# A Nanobody Against a Mannose-6-Phosphate Isomerase Domain

The target is an Actinomycetota protein containing a mannose-6-phosphate isomerase type II C-terminal domain. All structures and binding effects described here come from computation, not from measurement.

Target sequence: MQIQKPWGSVKEYALNQTATVRIVYLEPNKETSLHSHNLRDDMWIILDKDVRVQIGDEVKKTKPGDEFVIPSETLHRILSGKTPARVLEIAFGYASEEDIHRLADDYGRTD

Starting nanobody: QVQLQESGGGLVQAGGSLRLSCAASAAISGFLLTGWYRQAPGKERAAAAAAYGNGGFYAADSVKGRFTISRDNAKNTVYLQMNSLKPEDTAVYYCAASTYGNPSYKYWGQGTQVTVSS

Backbone model:
């Protein structure tokens, strides 16, 4: 939802809405697990350069300001390049470690 | 309590088109997510296309450019336009929705069969 103002605009992602909002920070040359969750839907806003994402089957390059929707039951991960990277994550629904269904994990945390 | 009912499935030749409809028992302006999941034989259910009330959208890579999601608030109906259909699009298609008031709870339709013959 985008609202016009005399000085520009406001884009609303959550208005008076319970949501989990966090920044995923990746060290260089790292990736999050490839996983899904059943009880929430996520949005990602890419904050830094040199970020790739997988949402479903294919890995894609991104640029700062790119936005992605990740419906529940959809496999996803974030991959950083040579520089540290931040991704803003907005989750709607129930955010719980017990709802993470990891397919692959570089750090030995498969469920 | 929200009820969702799909219609418009059927048998279609490869290269053809179908439009699925999802009629909702509540105003779709109250939906956070509206979307279509599909389950092909022997596969797990997966999201095909979805839209959020904030204007964000999702389309699976396998359907990008071929499937379009839309809504008609006056009819409380969500549509999936499917073009250039392929045999691998054969699946049961489910309408799914969540609401702003209870985003952790997803409502599901009963499903409609789409069969794409070669």
């Amino acid at each position: 939802m985008q609202i016009q103002k005399p000085w520009g605009s406001v884009k609303e992602y959550a208005l008076n809405q319970t949501a989990t909002v966090r920044i995923v920070y990746l060290e260089p040359n790292k990736e999050t697990s490839l996983h899904s969750h059943n009880l929430r839907d996520d949005m990602w806003i890419i904050l830094d350069k040199d970020v790739r994402v997988q949402i479903g089957d294919e890995v894609k390059k991104t640029k700062p300001g790119d936005e992605f929707v990740i419906p529940s039951e959809t496999l996803h991960r974030i991959l950083s390049g040579k520089t540290p990277a931040r991704v803003l994550e907005i989750a709607f629904g129930y955010a719980s470690e017990e709802d993470i269904h990891r397919l692959a994990d570089d750090y030995g945390r498969t469920d | 309590q929200v009820q969702l009912q799909e219609s418009g499935g059927g048998l279609v030749q490869a290269g053809g088109s179908l439009r699925l409809s999802c009629a909702a028992s509540a105003a779709i302006s109250g939906f956070l997510l509206t979307g279509w999941y599909r389950q092909a034989p022997g596969k797990e259910r997966a999201a095909a296309a979805a839209a959020y009330g904030n204007g964000g959208f999702y389309a699976a890579d396998s359907v990008k450019g071929r499937f379009t999601i839309s809504r008609d608030n006056a009819k409380n109906t969500v549509y999936l336009q499917m073009n250039s259909l392929k045999p691998e699009d054969t699946a049961v298609y489910y309408c799914a929705a969540s609401t702003y008031g209870n985003p952790s709870y997803k409502y599901w339709g009963q499903g409609t069969q789409v069969t794409v013959s070669s």

Residues are numbered sequentially along each chain, not by an antibody scheme.

The starting binder uses both its loops and its framework. In CDR2, Tyr52 lies against target Asp41 and Val69, while Tyr58 covers target Ile55, Val69, Pro71 and Thr74. Leu32 in CDR1 and Pro103 in CDR3 meet target Phe92. Framework Tyr37 hydrogen-bonds to target Ser72, and binder Arg45, Asp61 and Lys106 form salt bridges with target Glu73, Lys60 and Asp41, respectively.

Each candidate carries swaps in the binder and is compared with the parent sequence, the best design up to that point.

## Tyr52 to Glu, Tyr58 to Arg, Tyr100 to Phe

Both CDR2 tyrosines rest on the surface around target Val69, and the backbone of Tyr100 in CDR3 bonds to target Gln17. This candidate is likely a far poorer binder than the parent sequence, and no reliable pose emerges. Charges may be unwelcome on this largely nonpolar patch, especially a glutamate beside target Asp41.

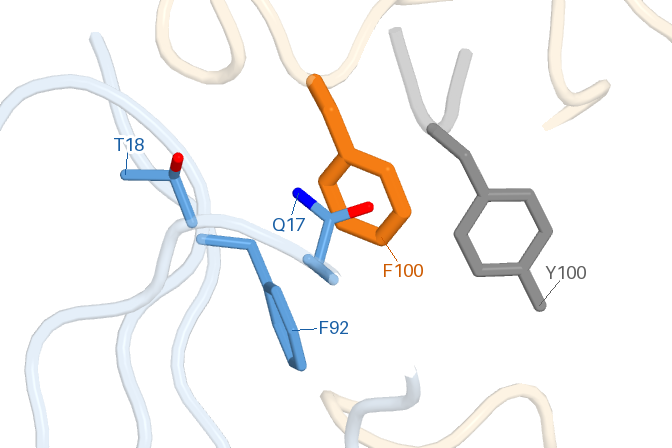
Tyr100 to Phe, overlaid on the parent pose near target Gln17, Thr18 and Phe92, with the old side chain gray, the new one orange and target residues blue. Dashes in these pictures mark polar contacts in a single prediction; only those that persist from model to model count as bonds in the text.

## Gly56 to Thr, Phe57 to Ser, Ser104 to Gly

Gly56 and Phe57 in CDR2 only graze target Val69, while Ser104 in CDR3 sits against target Gly93. The candidate shows a large predicted loss of affinity and has no dependable placement. These modest contacts do not explain so large an effect.

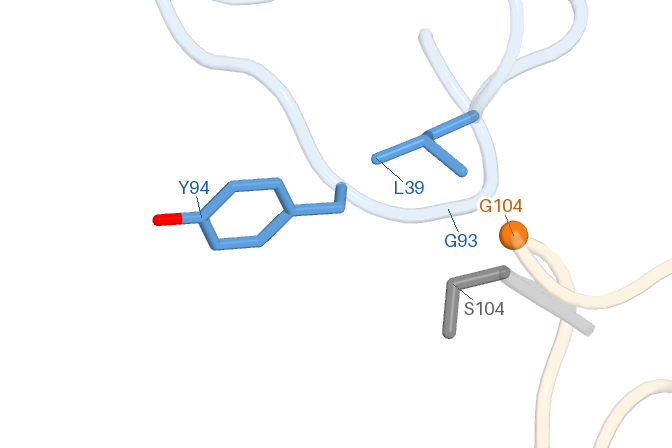
Ser104 to Gly, overlaid on the parent pose near target Leu39, Gly93 and Tyr94.

## Ser98 to Ala, Pro103 to Phe, Ser104 to Asp

In CDR3, Ser98 brushes target Asp41, Pro103 meets target Phe92 and Gly93, and Ser104 also meets that glycine. With these swaps, the nanobody is expected to bind much worse. Its pose is uncertain, but removing proline's backbone restraint could unsettle the loop.

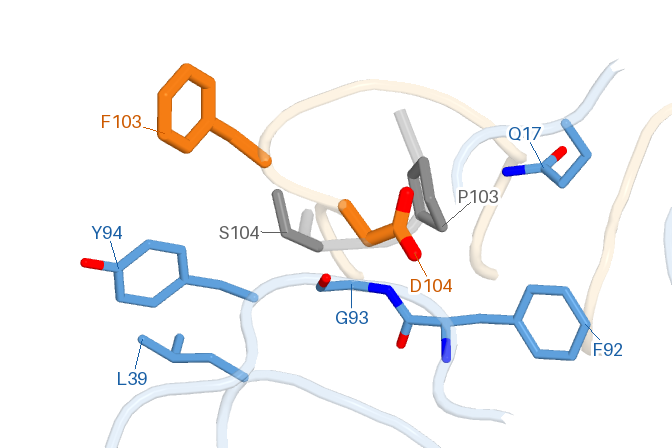
Pro103 to Phe and Ser104 to Asp, overlaid on the parent pose near target Phe92, Gly93 and Tyr94.

## Asn54 to Val, Tyr58 to Phe, Ser104 to His

Asn54 in CDR2 makes a backbone-to-backbone hydrogen bond with target Met1. Tyr58 covers the patch around target Pro71, and Ser104 adjoins target Gly93. The predicted result is much poorer binding, without a trustworthy pose. Phenylalanine removes only a hydroxyl, but that loss cannot be separated from the other swaps.

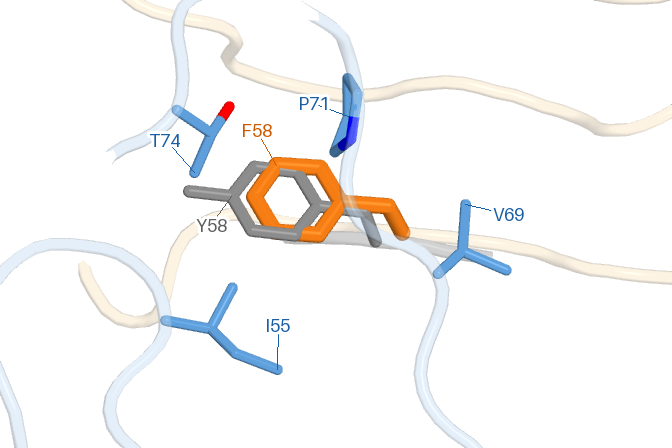
Tyr58 to Phe beside target Ile55, Val69, Pro71 and Thr74.

## Leu33 to Lys, Phe57 to Trp, Tyr58 to Ile

Leu33 in CDR1 and Phe57 lightly touch target Asp41 and Val69, respectively, whereas Tyr58 makes broad contact. Modelled binding comes out far weaker than for the parent sequence, and the placement is unresolved. Lysine might have paired with the target aspartate, but any such benefit fails to rescue this combination.

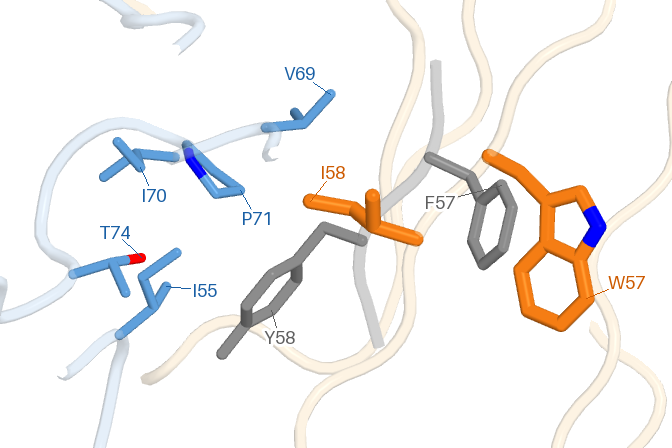
Tyr58 to Ile and Phe57 to Trp, overlaid on the parent pose near target Ile55, Val69 and Pro71.

## Asn54 to Asp, Ser104 to Thr

Asn54 bonds to target Met1 through its backbone, and Ser104 lies against target Gly93. This is likely a much poorer binder, with no convincing pose. Both swaps change shape only a little, so the added charge or the branching may matter, though the contacts do not say which.

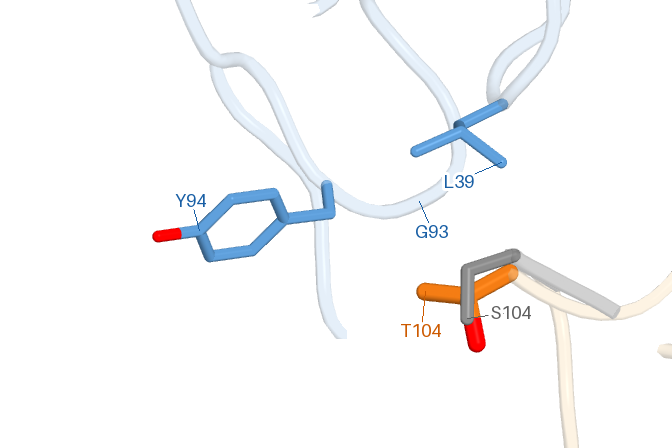
Ser104 to Thr beside target Leu39, Gly93 and Tyr94.

## Tyr52 to Asn, Tyr58 to Leu

These tyrosines flank target Val69, with Tyr52 reaching target Asp41 and Tyr58 reaching target Pro71. Relative to the parent sequence, computed affinity falls sharply, and the binder finds no clear position. Shrinking both side chains plausibly leaves too much nonpolar surface uncovered.

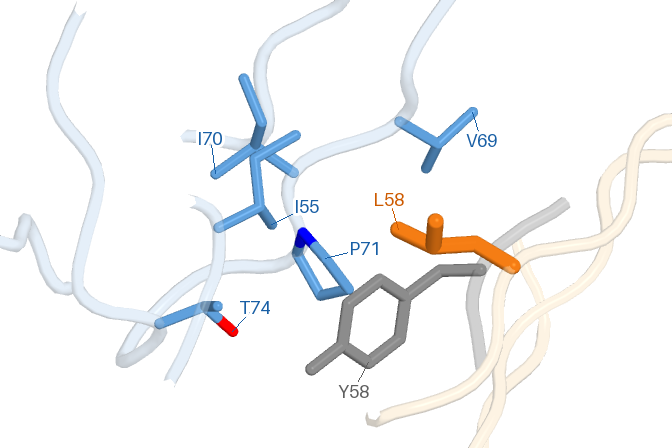
Tyr58 to Leu, overlaid on the parent pose near target Ile55, Val69 and Pro71.

## Leu32 to Phe, Leu33 to Phe, Gly56 to Thr

Leu32 rests on target Phe92, while Leu33 and Gly56 just skim target Asp41 and Val69. With these swaps, the nanobody is predicted to bind better, and the candidate becomes the parent sequence.

Phe32 keeps the contact with target Phe92 and extends to target Gln17. Thr56 now settles against target Val69, but Phe33 remains peripheral and Pro103 loses target Gly93. Larger side chains probably fill space left open before. Thr56 also appeared in an earlier candidate that fared badly, so it does not guarantee a gain.

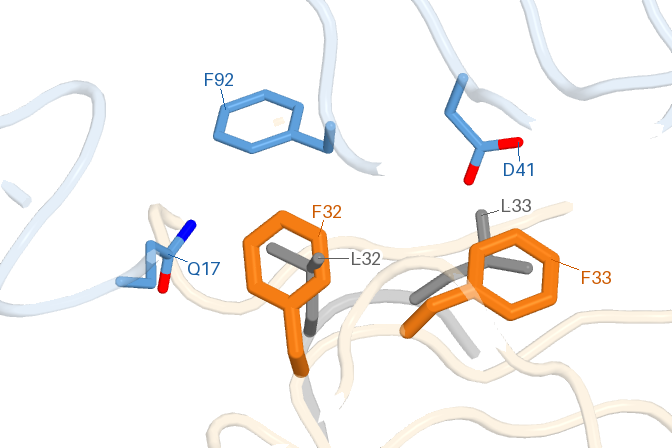
Leu32 to Phe and Leu33 to Phe beside target Gln17, Asp41 and Phe92.

## Tyr58 to Trp, Ser104 to Met, Lys106 to Arg

In this parent sequence, Tyr58 contacts target Val69 and Pro71, and Ser104 contacts target Gly93. Lys106 in CDR3 pairs with target Asp41 and hydrogen-bonds to target Ser72. The prediction is much poorer binding, with no credible pose. All the new side chains are larger, so crowding is one possible cause.

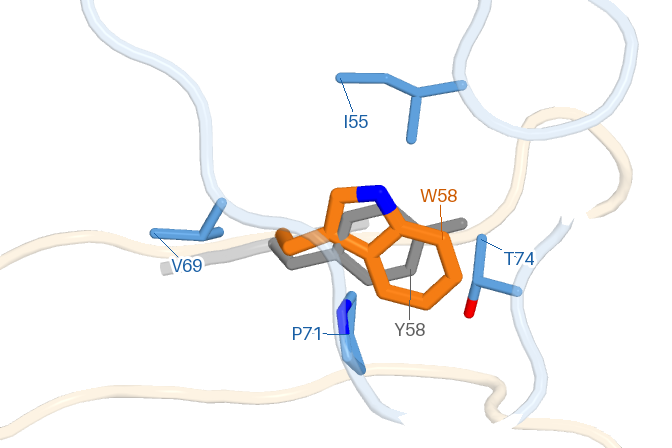
Tyr58 to Trp beside target Ile55, Val69, Pro71 and Thr74.

## Tyr52 to Trp, Thr56 to Pro, Lys106 to Arg

Tyr52 hydrogen-bonds to target Asp41 and, like Thr56, touches target Val69. Lys106 links target Asp41 and Ser72. Computed binding comes out about equal to that of the parent sequence, which is retained.

Trp52 keeps the hydrogen bond and spreads onto target Met43 and Pro71. Pro56 also reaches that methionine, and Arg106 preserves the lysine's interactions, while Ser104 loses target Gly93. The added contacts bring no clear benefit. Arginine's tolerance here suggests that the previous candidate suffered mainly from its swaps at 58 or 104.

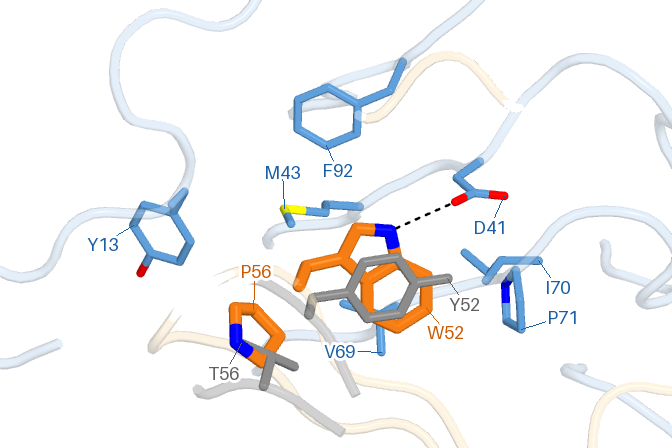
Tyr52 to Trp and Thr56 to Pro beside target Asp41, Met43, Val69 and Pro71.

## Tyr58 to Gln, Lys106 to Gly

Tyr58 lies over target Val69 and Pro71, and Lys106 supplies the salt bridge to target Asp41. The candidate is likely a far poorer binder than the parent sequence, and its pose is undetermined. Removing an aromatic surface and a charge pair together probably costs two anchors.

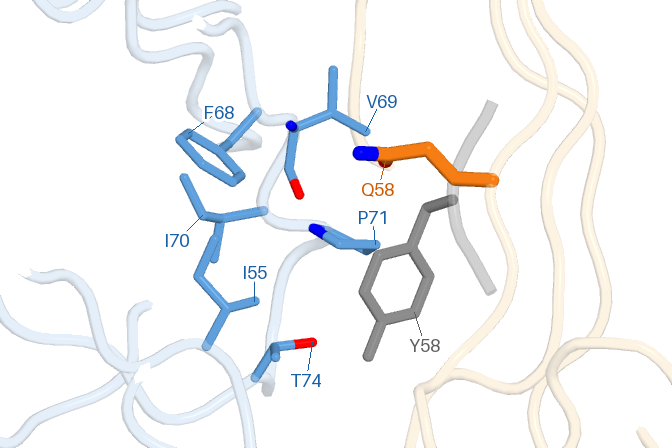
Tyr58 to Gln, overlaid on the parent pose near target Ile55, Val69 and Pro71.

## Phe33 to Leu, Tyr52 to Phe, Ser104 to Gly

Phe33 grazes target Asp41, Tyr52 hydrogen-bonds to it, and Ser104 meets target Gly93. This candidate shows a predicted loss of affinity.

Leu33 moves against target Asp41, while Phe52 gives up the hydrogen bond and contacts target Met43, Val69 and Phe92. Gly104 makes only faint contact, and Lys106 loses its bond to target Ser72. Binder Asn54 and Thr56 gain bonds to target Glu12 and Glu67, apparently without offsetting the losses.

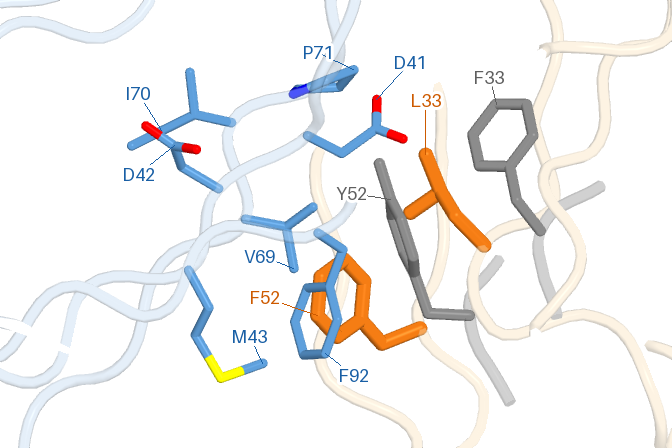
Tyr52 to Phe and Phe33 to Leu beside target Asp41, Met43, Val69 and Phe92.

## Asn54 to Val, Tyr58 to Met

Asn54 holds the backbone of target Met1, and Tyr58 covers target Val69 and Pro71. Once both are replaced, the nanobody is expected to bind much worse, and no reliable pose is found. Flexible methionine may substitute poorly for a flat ring, or branched valine may disturb the CDR2 turn.

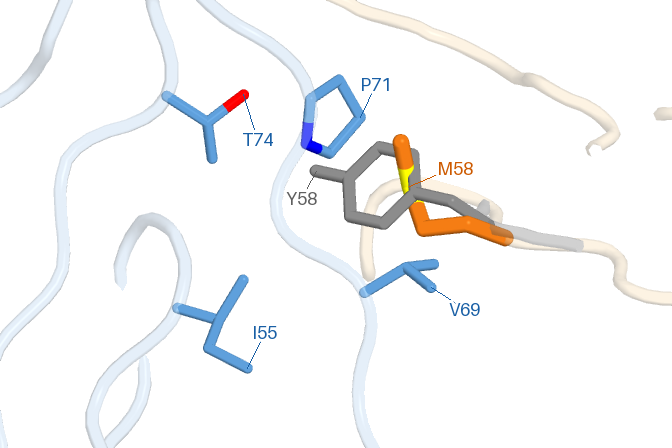
Tyr58 to Met, overlaid on the parent pose near target Ile55, Val69 and Pro71.

## Tyr52 to Ile, Tyr58 to Thr, Tyr100 to Phe

Tyr52 contacts target Asp41 and Val69, Tyr58 contacts target Val69 and Pro71, and Tyr100 brushes target Gln17. The modelled outcome is poorer binding.

Ile52 retains only target Val69. Thr58 bonds to that valine's backbone but gives up target Pro71, which binder Phe33 and Ala50 now touch. Phe100 rests against target Gln17, while Tyr37 and Ser104 lose their packing with target Glu73 and Gly93. The shorter CDR2 side chains probably cover the patch less well.

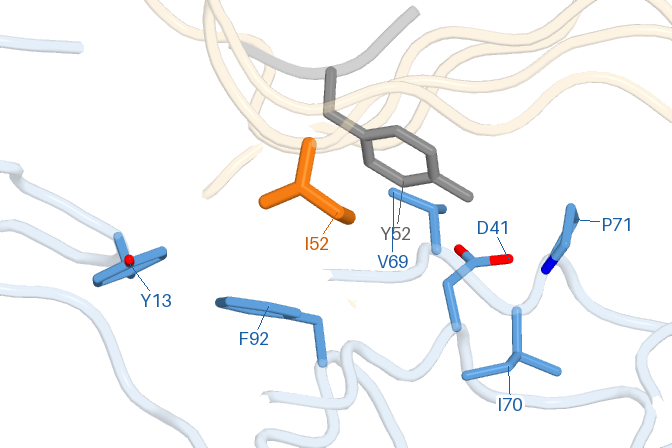
Tyr52 to Ile beside target Asp41, Val69, Pro71 and Phe92.

## Tyr52 to Met, Phe57 to Thr

Tyr52 hydrogen-bonds to target Asp41 and leans on target Val69, which Phe57 only skims. Predicted binding comes out stronger than for the parent sequence, and both swaps are carried forward.

Met52 trades target Asp41 for nonpolar contact spanning target Met43, Val69 and Phe92, while Thr57 stays peripheral. Phe33 settles against target Asp41 and Pro71, Asn54 reaches target Lys11, and Ser104 no longer presses on target Gly93. Methionine's flexibility may let the neighbors fit more closely. Yet Phe52 reached the same target residues in a candidate that fared worse, so those contacts alone do not explain the gain, and Thr57 may contribute.

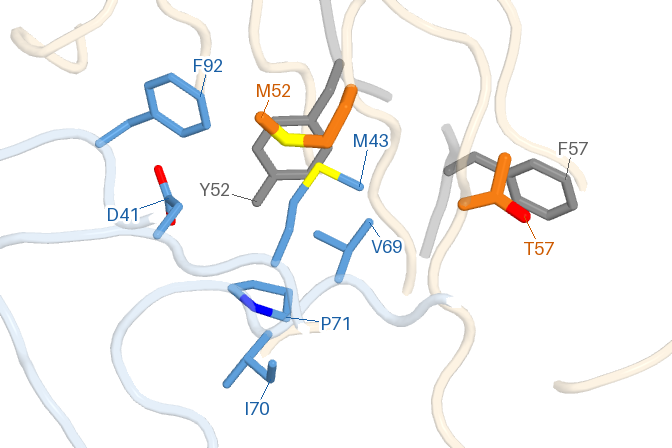
Tyr52 to Met and Phe57 to Thr beside target Met43, Val69 and Phe92.

## Phe33 to Leu, Ser104 to Gly

Phe33 now lies against target Asp41 and Pro71, and Ser104 hydrogen-bonds to the backbone of target Gly93. This candidate is likely a poorer binder than the parent sequence.

Leu33 keeps the same partners, but Gly104 has no lasting contact. Met52 loses target Phe92, although Ser98 gains a bond to target Asp41. A looser CDR3 or reduced bulk at 33 could be responsible. The same pair appeared alongside Phe52, so it may also account for that earlier decline.

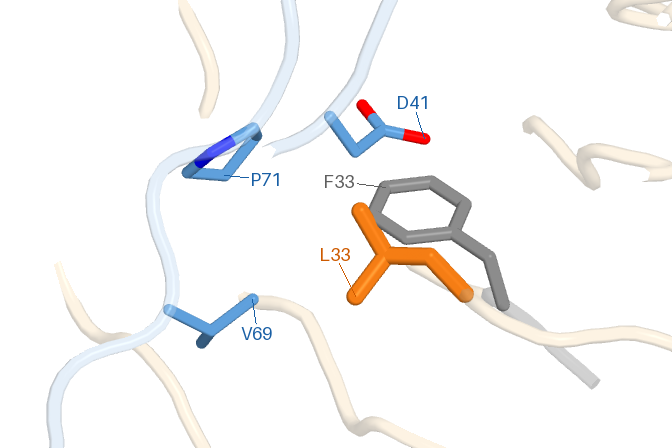
Phe33 to Leu beside target Asp41, Val69 and Pro71.

## Phe32 to Ser, Phe33 to Tyr, Ser104 to Arg

Phe32 spans target Gln17 and Phe92, Phe33 meets target Asp41 and Pro71, and Ser104 bonds to target Gly93. Against the parent sequence, the candidate shows lower computed affinity.

Ser32 leaves target Phe92 and scarcely reaches target Gln17, while Tyr33 keeps the old contacts. Arg104 lies along target Gly93 and Tyr94 without the hydrogen bond. Losing the ring at 32 and that bond offers a plausible explanation.

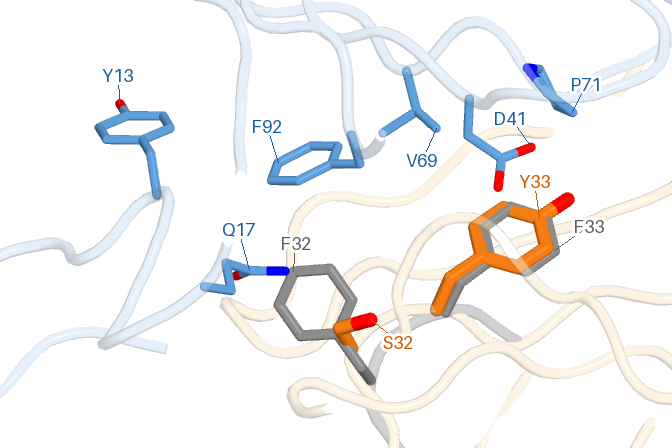
Phe33 to Tyr and Phe32 to Ser beside target Gln17, Asp41, Pro71 and Phe92.

## The Resulting Design

The best design carries Leu32 to Phe, Leu33 to Phe, Tyr52 to Met, Gly56 to Thr and Phe57 to Thr. It is predicted to bind far better than the starting nanobody, with moderate confidence in the modelled interface.

Final nanobody: QVQLQESGGGLVQAGGSLRLSCAASAAISGFFFTGWYRQAPGKERAAAAAAMGNGTTYAADSVKGRFTISRDNAKNTVYLQMNSLKPEDTAVYYCAASTYGNPSYKYWGQGTQVTVSS

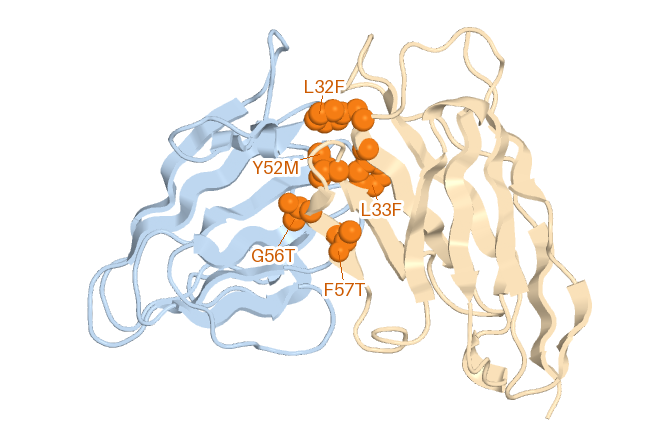
The whole final complex, with the target pale blue, the binder pale orange and the side chains that differ from the start shown as orange spheres.

## What This Target Wants

The predictions favor close coverage of the nonpolar surface formed by target Met43, Val69, Pro71 and Phe92. On the binder, that means phenylalanines at 32 and 33, a long, flexible, nonpolar side chain at 52, and threonine at 56, which also hydrogen-bonds to target Glu67. Tyr58 extends the coverage to target Ile55 and Thr74.

Around this patch, the favored design keeps its polar links: binder Asn54 to the target backbone at Met1 and Glu12, Ser104 to target Gly93, and a positive charge at 106 to target Asp41. Framework Tyr37, Arg45 and Asp61, which were never varied, hold target Ser72, Glu73 and Lys60.

The predictions argue against short or acidic side chains at 52, stripping the ring from 32 or the charge from 106, and replacing Asn54, Tyr58 or Ser104. Every candidate altered at any of those last three positions is predicted to bind worse. Because swaps always came in groups, these preferences remain inferences from combinations.